# Tuning a nanobody against a bacterial transcriptional regulator

Target, a bacterial HTH-type transcriptional regulator: MKITAQEEYGLRCLLQLAAAPGHALTIAEIAAAEGLSQPYVAKLLAVLRQEGLVESLRGRAGGYRLTERPEDIHLGRVLRALGQPLYDEPGYCRRHAGTETEGTCVHSVQQCSLRALWQTLEAWLRHTLDQLRLSDLLQAPSDLACQIRQRLEQALQELPSSSQPTLITALGTSKLQARPAEIAQTCPCDS

Starting nanobody: QVQLVESGGGLVQAGGSLRLSCTASGRTDDLYIVAWFRQAPGKEREFLATVWWSDGSTYYMDSVKGRFTISRDKGKNTVYLQMDSLKPEDTAVYYCTASLRRDYLEAYWGQGTQVTVSS

The predicted pose of the binder on its target:
Amino acid sequence: MKITAQEEYGLRCLLQLAAAPGHALTIAEIAAAEGLSQPYVAKLLAVLRQEGLVESLRGRAGGYRLTERPEDIHLGRVLRALGQPLYDEPGYCRRHAGTETEGTCVHSVQQCSLRALWQTLEAWLRHTLDQLRLSDLLQAPSDLACQIRQRLEQALQELPSSSQPTLITALGTSKLQARPAEIAQTCPCDS
Amino acid sequence: QVQLVESGGGLVQAGGSLRLSCTASGRTDDLYIVAWFRQAPGKEREFLATVWWSDGSTYYMDSVKGRFTISRDKGKNTVYLQMDSLKPEDTAVYYCTASLRRDYLEAYWGQGTQVTVSS
């Protein structure tokens, strides 16, 4: 997995918005804080706006704000907006087809072990990211690292031993945020 | 509605320290986040630091990290900005701003306090 510049800096723009009162800043304010050009920040915000994560402000030139509270914005959604999936079923076969026919996969979906591997890893990553909120990234780094580690371990336990695609869809409807206070403040991480 | 009043601005020599205060009144039981901005003449407004009212967590911009410290005192409904190692570039009007939990998309602004750092 590679983190792209769009994913990195798009997420940084959202973090600045999350930390500001009203969850709003101008393109100029964000660009100055990140050391980025204003046109590049405008591009990042346009991507985020298309996905409904930010909106432009009337009466404040170049002003943008979050459309939701940081605690209601999940990282899985953010990274889907900013990046490419690790596994992209139509694109996977086009890039790796073993036939003379362009984009046609030699292997059936049920019989391709590499597709099953990548699809399973994508499901685990997406499930974990869907458990993390934008507000969580504003925590102290040690608390966040421990929380991420516990969520990764939990995601492994919640996935069945089956790699069927329908289970990925079912996992996307989880209500795992219902009791965040039950996640121990004292994590059993590298103490 | 919340009203914010900044204080503690003034003239200070380079290398000196200054502590700004921002006192909130009105719906202070609903405070969510409080932040400091500054604006030098002819420049864009600059976001500096934020404190979350409930747990005192903080967030700093790189330009001030290590020199400025934001904190809050719930008992006094006050947020502080401790500014150390001041430079002439820190000369600006400093603004306190806040949002409320139930109205989190609205920002309330103080009138500002002038900080002048002489060389």

The site includes the target's A19, the adjoining A20–H23 loop, nearby L25 and E29, and the charged R65–E71 stretch. Numbering runs sequentially along each chain, with no antibody scheme, and all substitutions are in the binder. Every structure and outcome comes from computational prediction, with nothing measured in a lab.

## 1. Y32L, Y59S, E106N

Binder Y32 rests against target H23, Y59 against target A19 and L138, and E106 grazes target G22. Predicted affinity falls sharply from the starting level. No reliable pose emerges; losing aromatic surface is one possible cause.

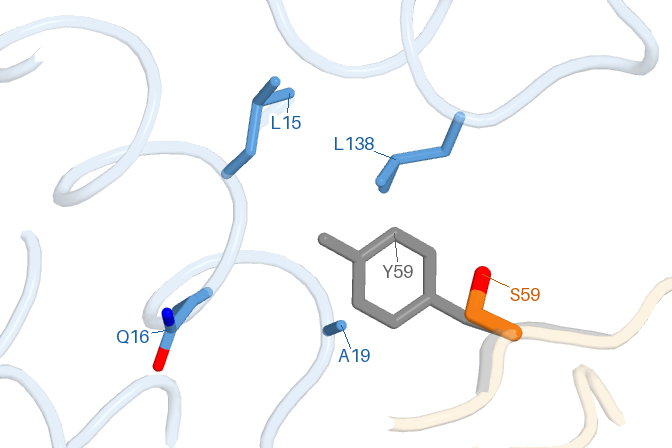
Y59S overlaid on the earlier pose, old side chain gray and new orange, with target L15, Q16, A19 and L138 in blue. In every panel, a dashed line is a polar contact in that particular model; the discussion ignores those that don't recur across predictions.

## 2. Y59F, S99F, Y104H

Y59 changes alongside two CDR3 residues: S99, which meets target P21, and Y104, which meets target H23 and R69. This mutant ranks far below the start and cannot be placed confidently. Phenylalanine at 99 may crowd the proline.

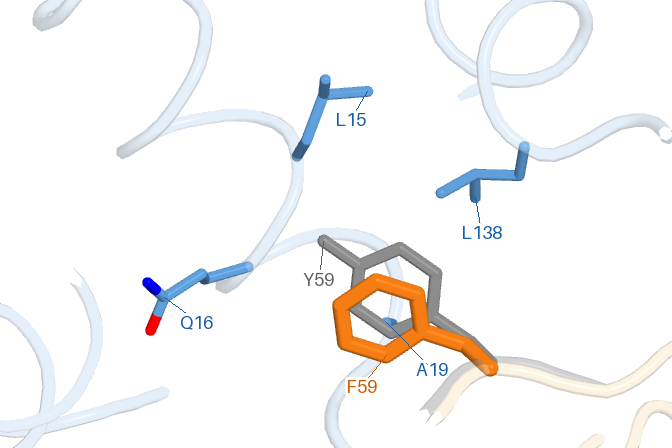
Y59F overlaid on the earlier pose, with target Q16, A19 and L138.

## 3. Y59S, L105I

Binder Y59 covers target A19 and L138, while L105 lies against target R65. The pair is computed to be strongly unfavorable. The nanobody shifts, with S59 skimming target A46 and R49, and I105 target G35–S37. Such glancing contacts probably cannot replace the original ones.

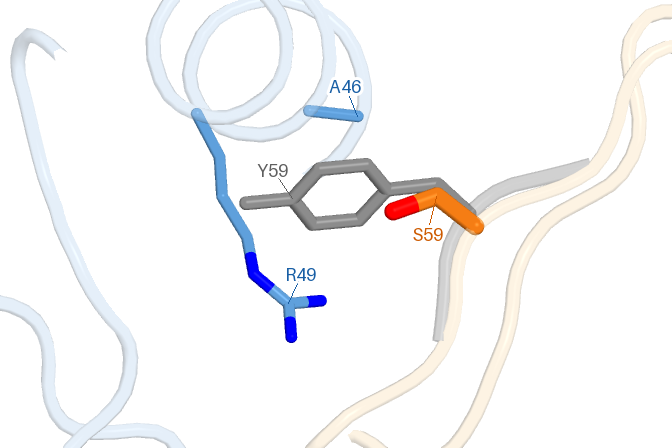
Y59S with target A46 and R49, the old binder overlaid on the new pose.

## 4. Y32G, A35G, L105S

These substitutions shrink side chains that touch target H23, P21 and R65, respectively. Predicted affinity drops steeply, leaving the start as the best design so far. There is no trustworthy pose, but the glycines might both remove packing and loosen CDR1.

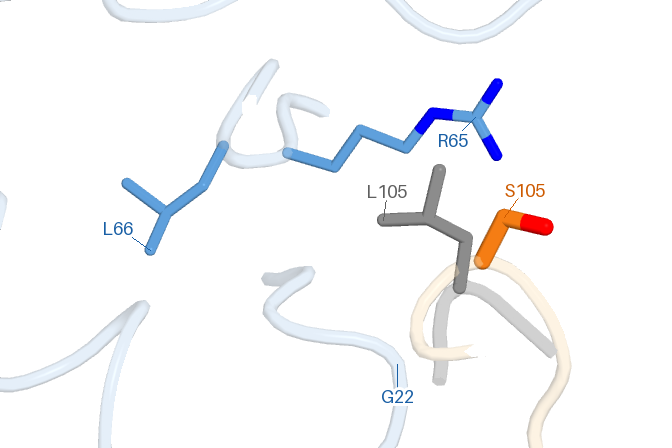
L105S overlaid on the earlier pose, with target G22, R65 and L66.

## 5. T50S, Y104Q

In CDR2, T50 touches target A19 and hydrogen-bonds to its backbone; binder Y104 leans on target H23 and R69. The mutant ranks higher, and both substitutions carry forward.

S50 keeps the hydrogen bond. Q104 retains contact with target R69, hydrogen-bonds to H23 and E71, and pairs backbone to backbone with G22. Binder I33 gains target A19 and A20, while some packing disappears, including binder Y32 against target H23. The new polar bonds may explain the gain, though neither substitution is tested alone.

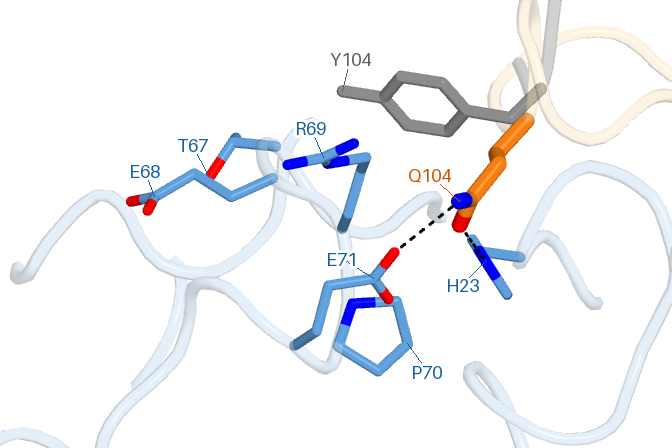
Y104Q with target H23, R69 and E71.

## 6. I33R, L105Y

Binder I33 now spans target A19–P21; L105 touches target H23 and R65, with a backbone hydrogen bond to the latter. Against the new best design so far, the mutant ranks much worse. Its placement is uncertain, but arginine plausibly suits the nonpolar patch poorly.

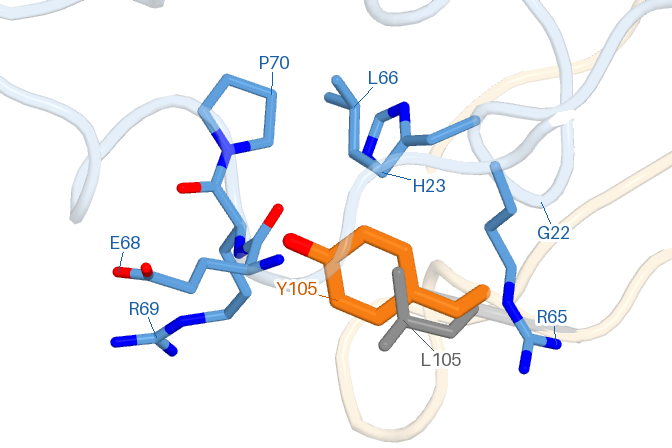
L105Y overlaid on the earlier pose, with target H23, R65 and R69.

## 7. Y32R, I33F, W52R

Binder Y32 brushes target H23 and E71, I33 covers target A19–P21, and W52 meets target A19 and L138. Predicted affinity falls heavily. In an altered pose, R32 hydrogen-bonds to target Q16, F33 contacts target A20, H23 and L25, and R52 forms a salt bridge with target E29. These contacts apparently fail to repay the lost hydrophobic fit.

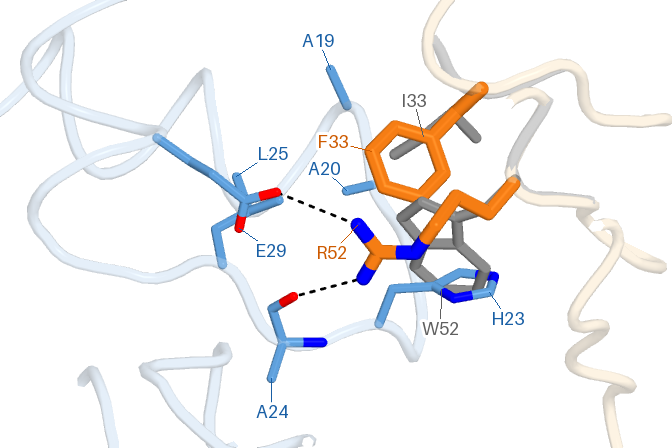
I33F and W52R with target A20, H23, L25 and E29, the old binder overlaid on the new pose.

## 8. Q104Y, L105Y

Tyrosines replace Q104, bonded to target G22, H23 and E71, and L105, beside target H23 and R65. The result ranks far lower, without a dependable pose. Since the start accommodates Y104, bulk at 105 may be compounding the loss of glutamine's bonds.

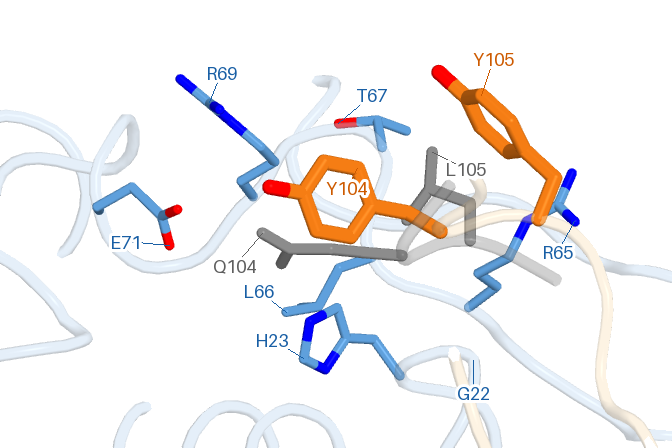
Q104Y and L105Y overlaid on the earlier pose, with target H23, R65 and E71.

## 9. S50D, T97V, A98S

Binder S50 bonds to the backbone of target A19; T97 contacts target P21, which A98 only grazes. The combination is computed to be highly unfavorable, and its geometry is unresolved. Aspartate may be unable to replace the hydroxyl as a hydrogen-bond donor.

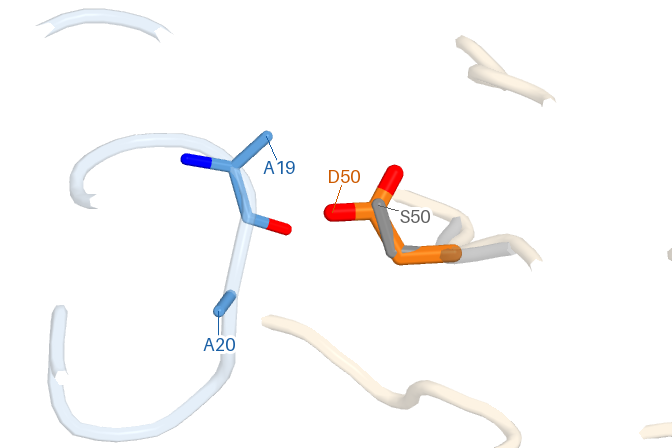
S50D overlaid on the earlier pose, with target A19 and A20.

## 10. I33M, Y59I, R101S

Binder I33 sits on target A19–P21, Y59 touches target A19 and hydrogen-bonds to Q16, and R101 just reaches target E71. A large fall in predicted affinity follows. With no credible pose, contacts cannot explain it.

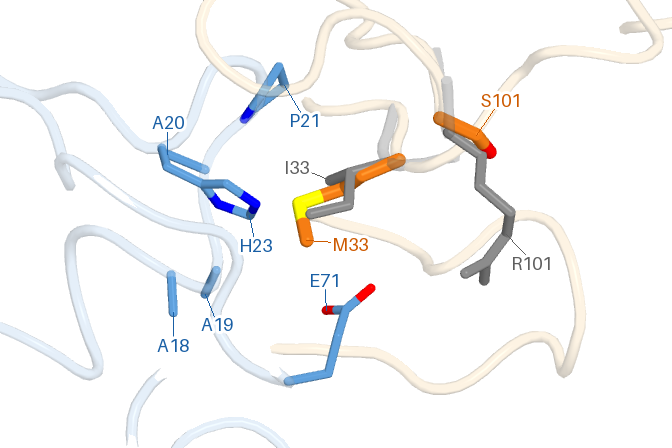
I33M and R101S overlaid on the earlier pose, with target A19, P21 and E71.

## 11. Q104Y, E106G

Binder Q104 bonds to target G22, H23 and E71, whereas E106 only skims target G22 and R65. The mutant ranks much lower and has no settled placement. Lost hydrogen bonds and a floppier CDR3 could both contribute.

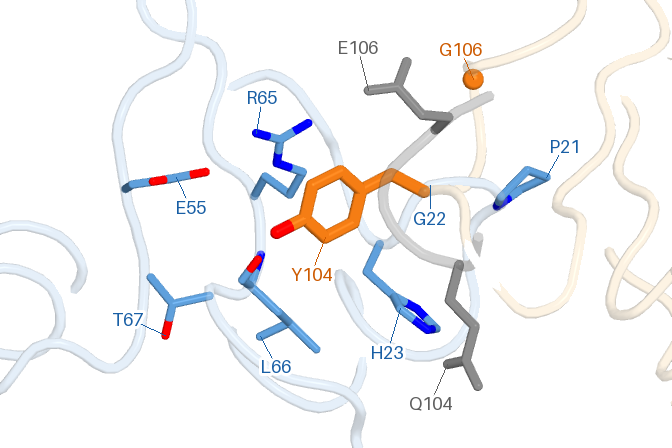
Q104Y and E106G overlaid on the earlier pose, with target G22, H23 and R65.

## 12. Y32P, V34I, Q104L

Binder Y32 lightly touches target H23 and E71, both hydrogen-bond partners of Q104, and V34 grazes target P21. Predicted affinity plunges, and no convincing complex appears. Proline may distort CDR1, while leucine's side chain cannot hydrogen-bond.

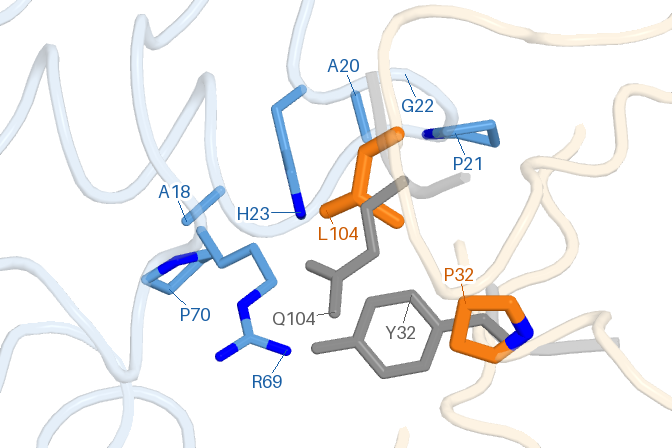
Q104L and Y32P overlaid on the earlier pose, with target P21, H23 and R69.

## 13. Y32W, A98V, L105R

Binder Y32 and A98 sit at the fringes of target H23 and P21, respectively, and L105 lies against target H23 and R65. These substitutions are computed to be very unfavorable. The pose is unreliable, but repulsion between binder R105 and target R65 is plausible.

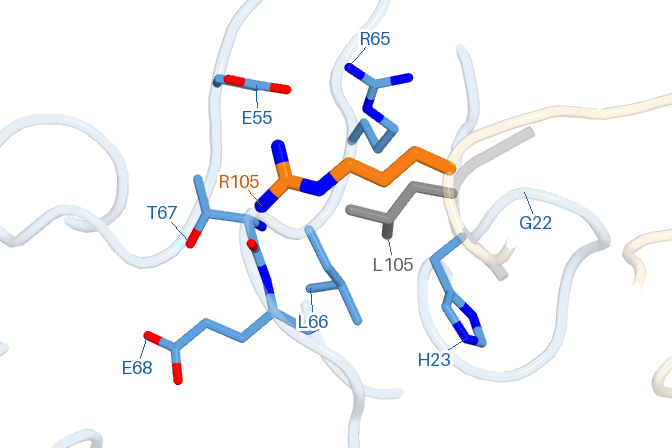
L105R overlaid on the earlier pose, with target H23, R65 and E68.

## 14. I33L, A107N

Binder I33 and A107 both press against target P21. The mutant ranks far worse, with no clear docking position. The fit around the proline may be sensitive to altered branching, a larger polar neighbor, or both.

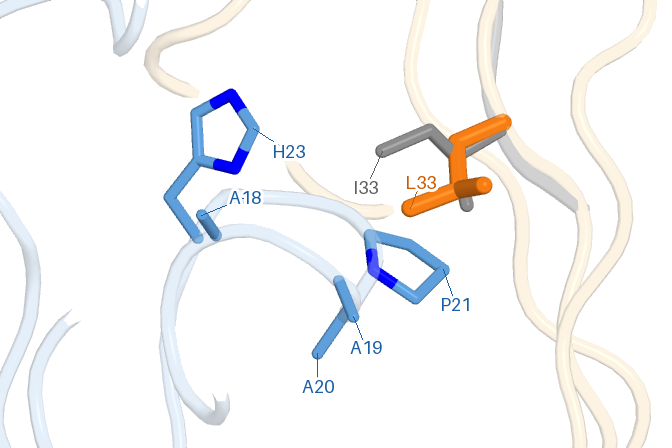
I33L overlaid on the earlier pose, with target A19, A20 and P21.

## 15. T97S, Q104L

Binder T97 contacts target P21, and Q104 bonds to target G22, H23 and E71. Predicted affinity falls far below that of mutant 5, still the best design so far. Without a firm pose, the missing methyl group and amide are only suspects.

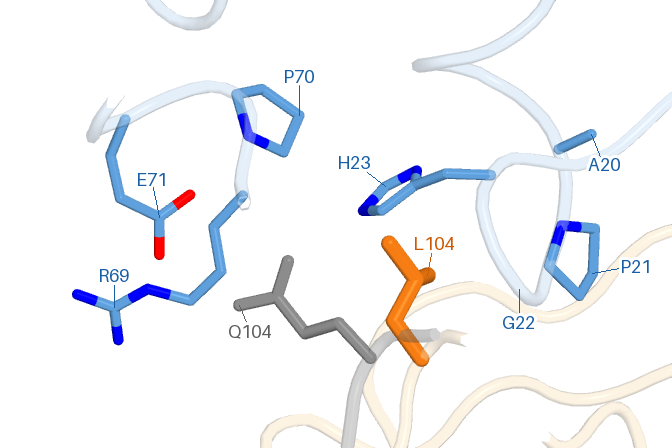
Q104L overlaid on the earlier pose, with target H23, R69 and E71.

## 16. R101K, Q104W, L105T

Binder R101 brushes target E71, Q104 bonds to target G22, H23 and E71, and L105 meets target H23 and R65. Predicted affinity rises, and all three substitutions are kept.

W104 lies against target H23, E68 and R69, T105 stays on target R65, and K101 grazes target R69. Binder Y32 gains packing and a hydrogen bond with target H23, while Y59 loses target Q16. Tryptophan's broad ring may more than replace glutamine's bonds, as leucine or tyrosine might not, but the gain belongs to the three substitutions together.

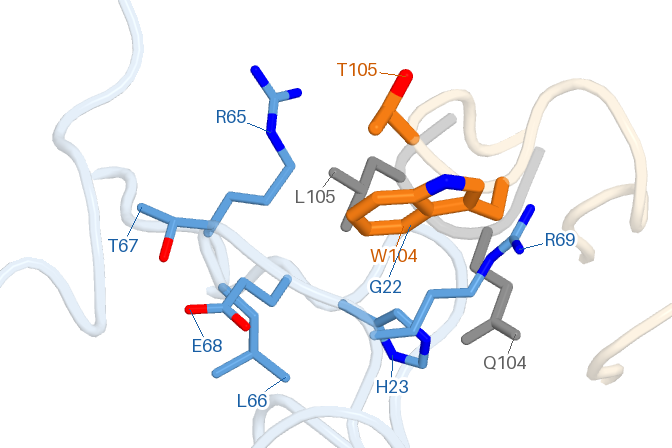
Q104W and L105T with target H23, R65, E68 and R69.

## 17. T58N, Y59R, T105D

Binder T58 grazes target L138, Y59 covers target A19 and L138, and T105 meets target R65. The mutant ranks about level with mutant 16 and is not adopted. D105 forms a salt bridge and a backbone hydrogen bond with target R65. However, R59 makes only glancing contacts, N58 has no steady partner, and binder Y32 loses its bond to target H23. Gains and losses may cancel.

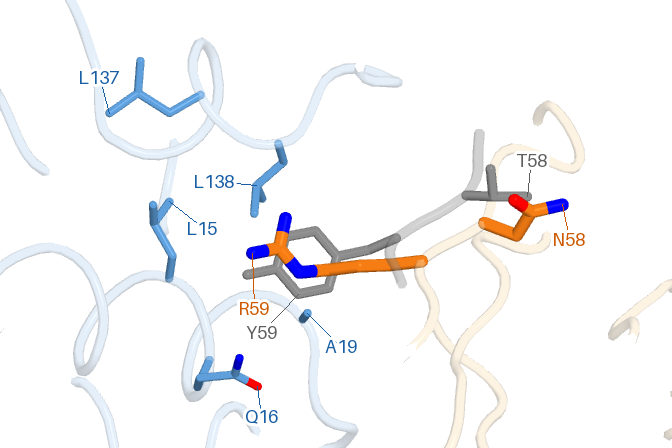
Y59R and T58N with target Q16, A19 and L138.

## What this target wants

The overall best is mutant 16, carrying T50S, R101K, Y104W and L105T relative to the start. It ranks far above the start, and its predicted interface is moderately confident.

Final nanobody: QVQLVESGGGLVQAGGSLRLSCTASGRTDDLYIVAWFRQAPGKEREFLASVWWSDGSTYYMDSVKGRFTISRDKGKNTVYLQMDSLKPEDTAVYYCTASLKRDWTEAYWGQGTQVTVSS

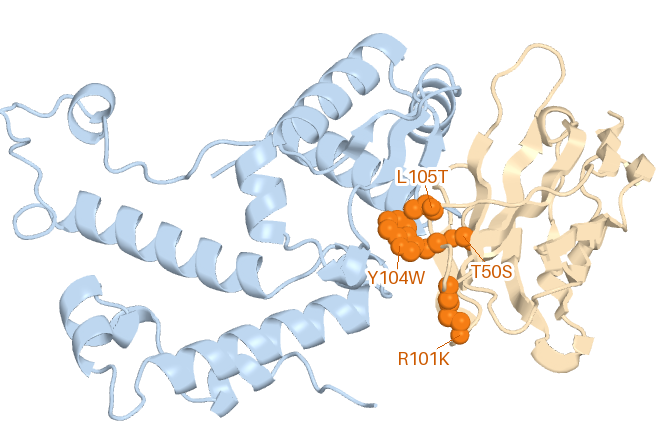
The final complex, target pale blue and binder pale orange, with side chains that differ from the start as orange spheres.

The predictions favor a snug, uncharged surround for target P21, built from binder I33, A35, T97, S99 and A107. Around target A19, they favor the binder's aromatic F47, W52 and Y59, plus a small hydroxyl side chain at 50 to bond with the backbone. The framework also contributes, with F37 against target L25 and R45 paired with target E29.

In CDR3, the favored combination puts tryptophan at 104 against target H23, E68 and R69, and threonine at 105 against target R65. Glutamine at 104 and aspartate at 105 also appear workable. In CDR1, Y32 supplies a hydrogen bond to target H23.

The predictions argue against replacing Y32 or I33, adding bulk around target P21, introducing charge at binder 50 or 52, or placing tyrosine or arginine at 105. Because every mutant combines substitutions, each of these preferences remains an inference.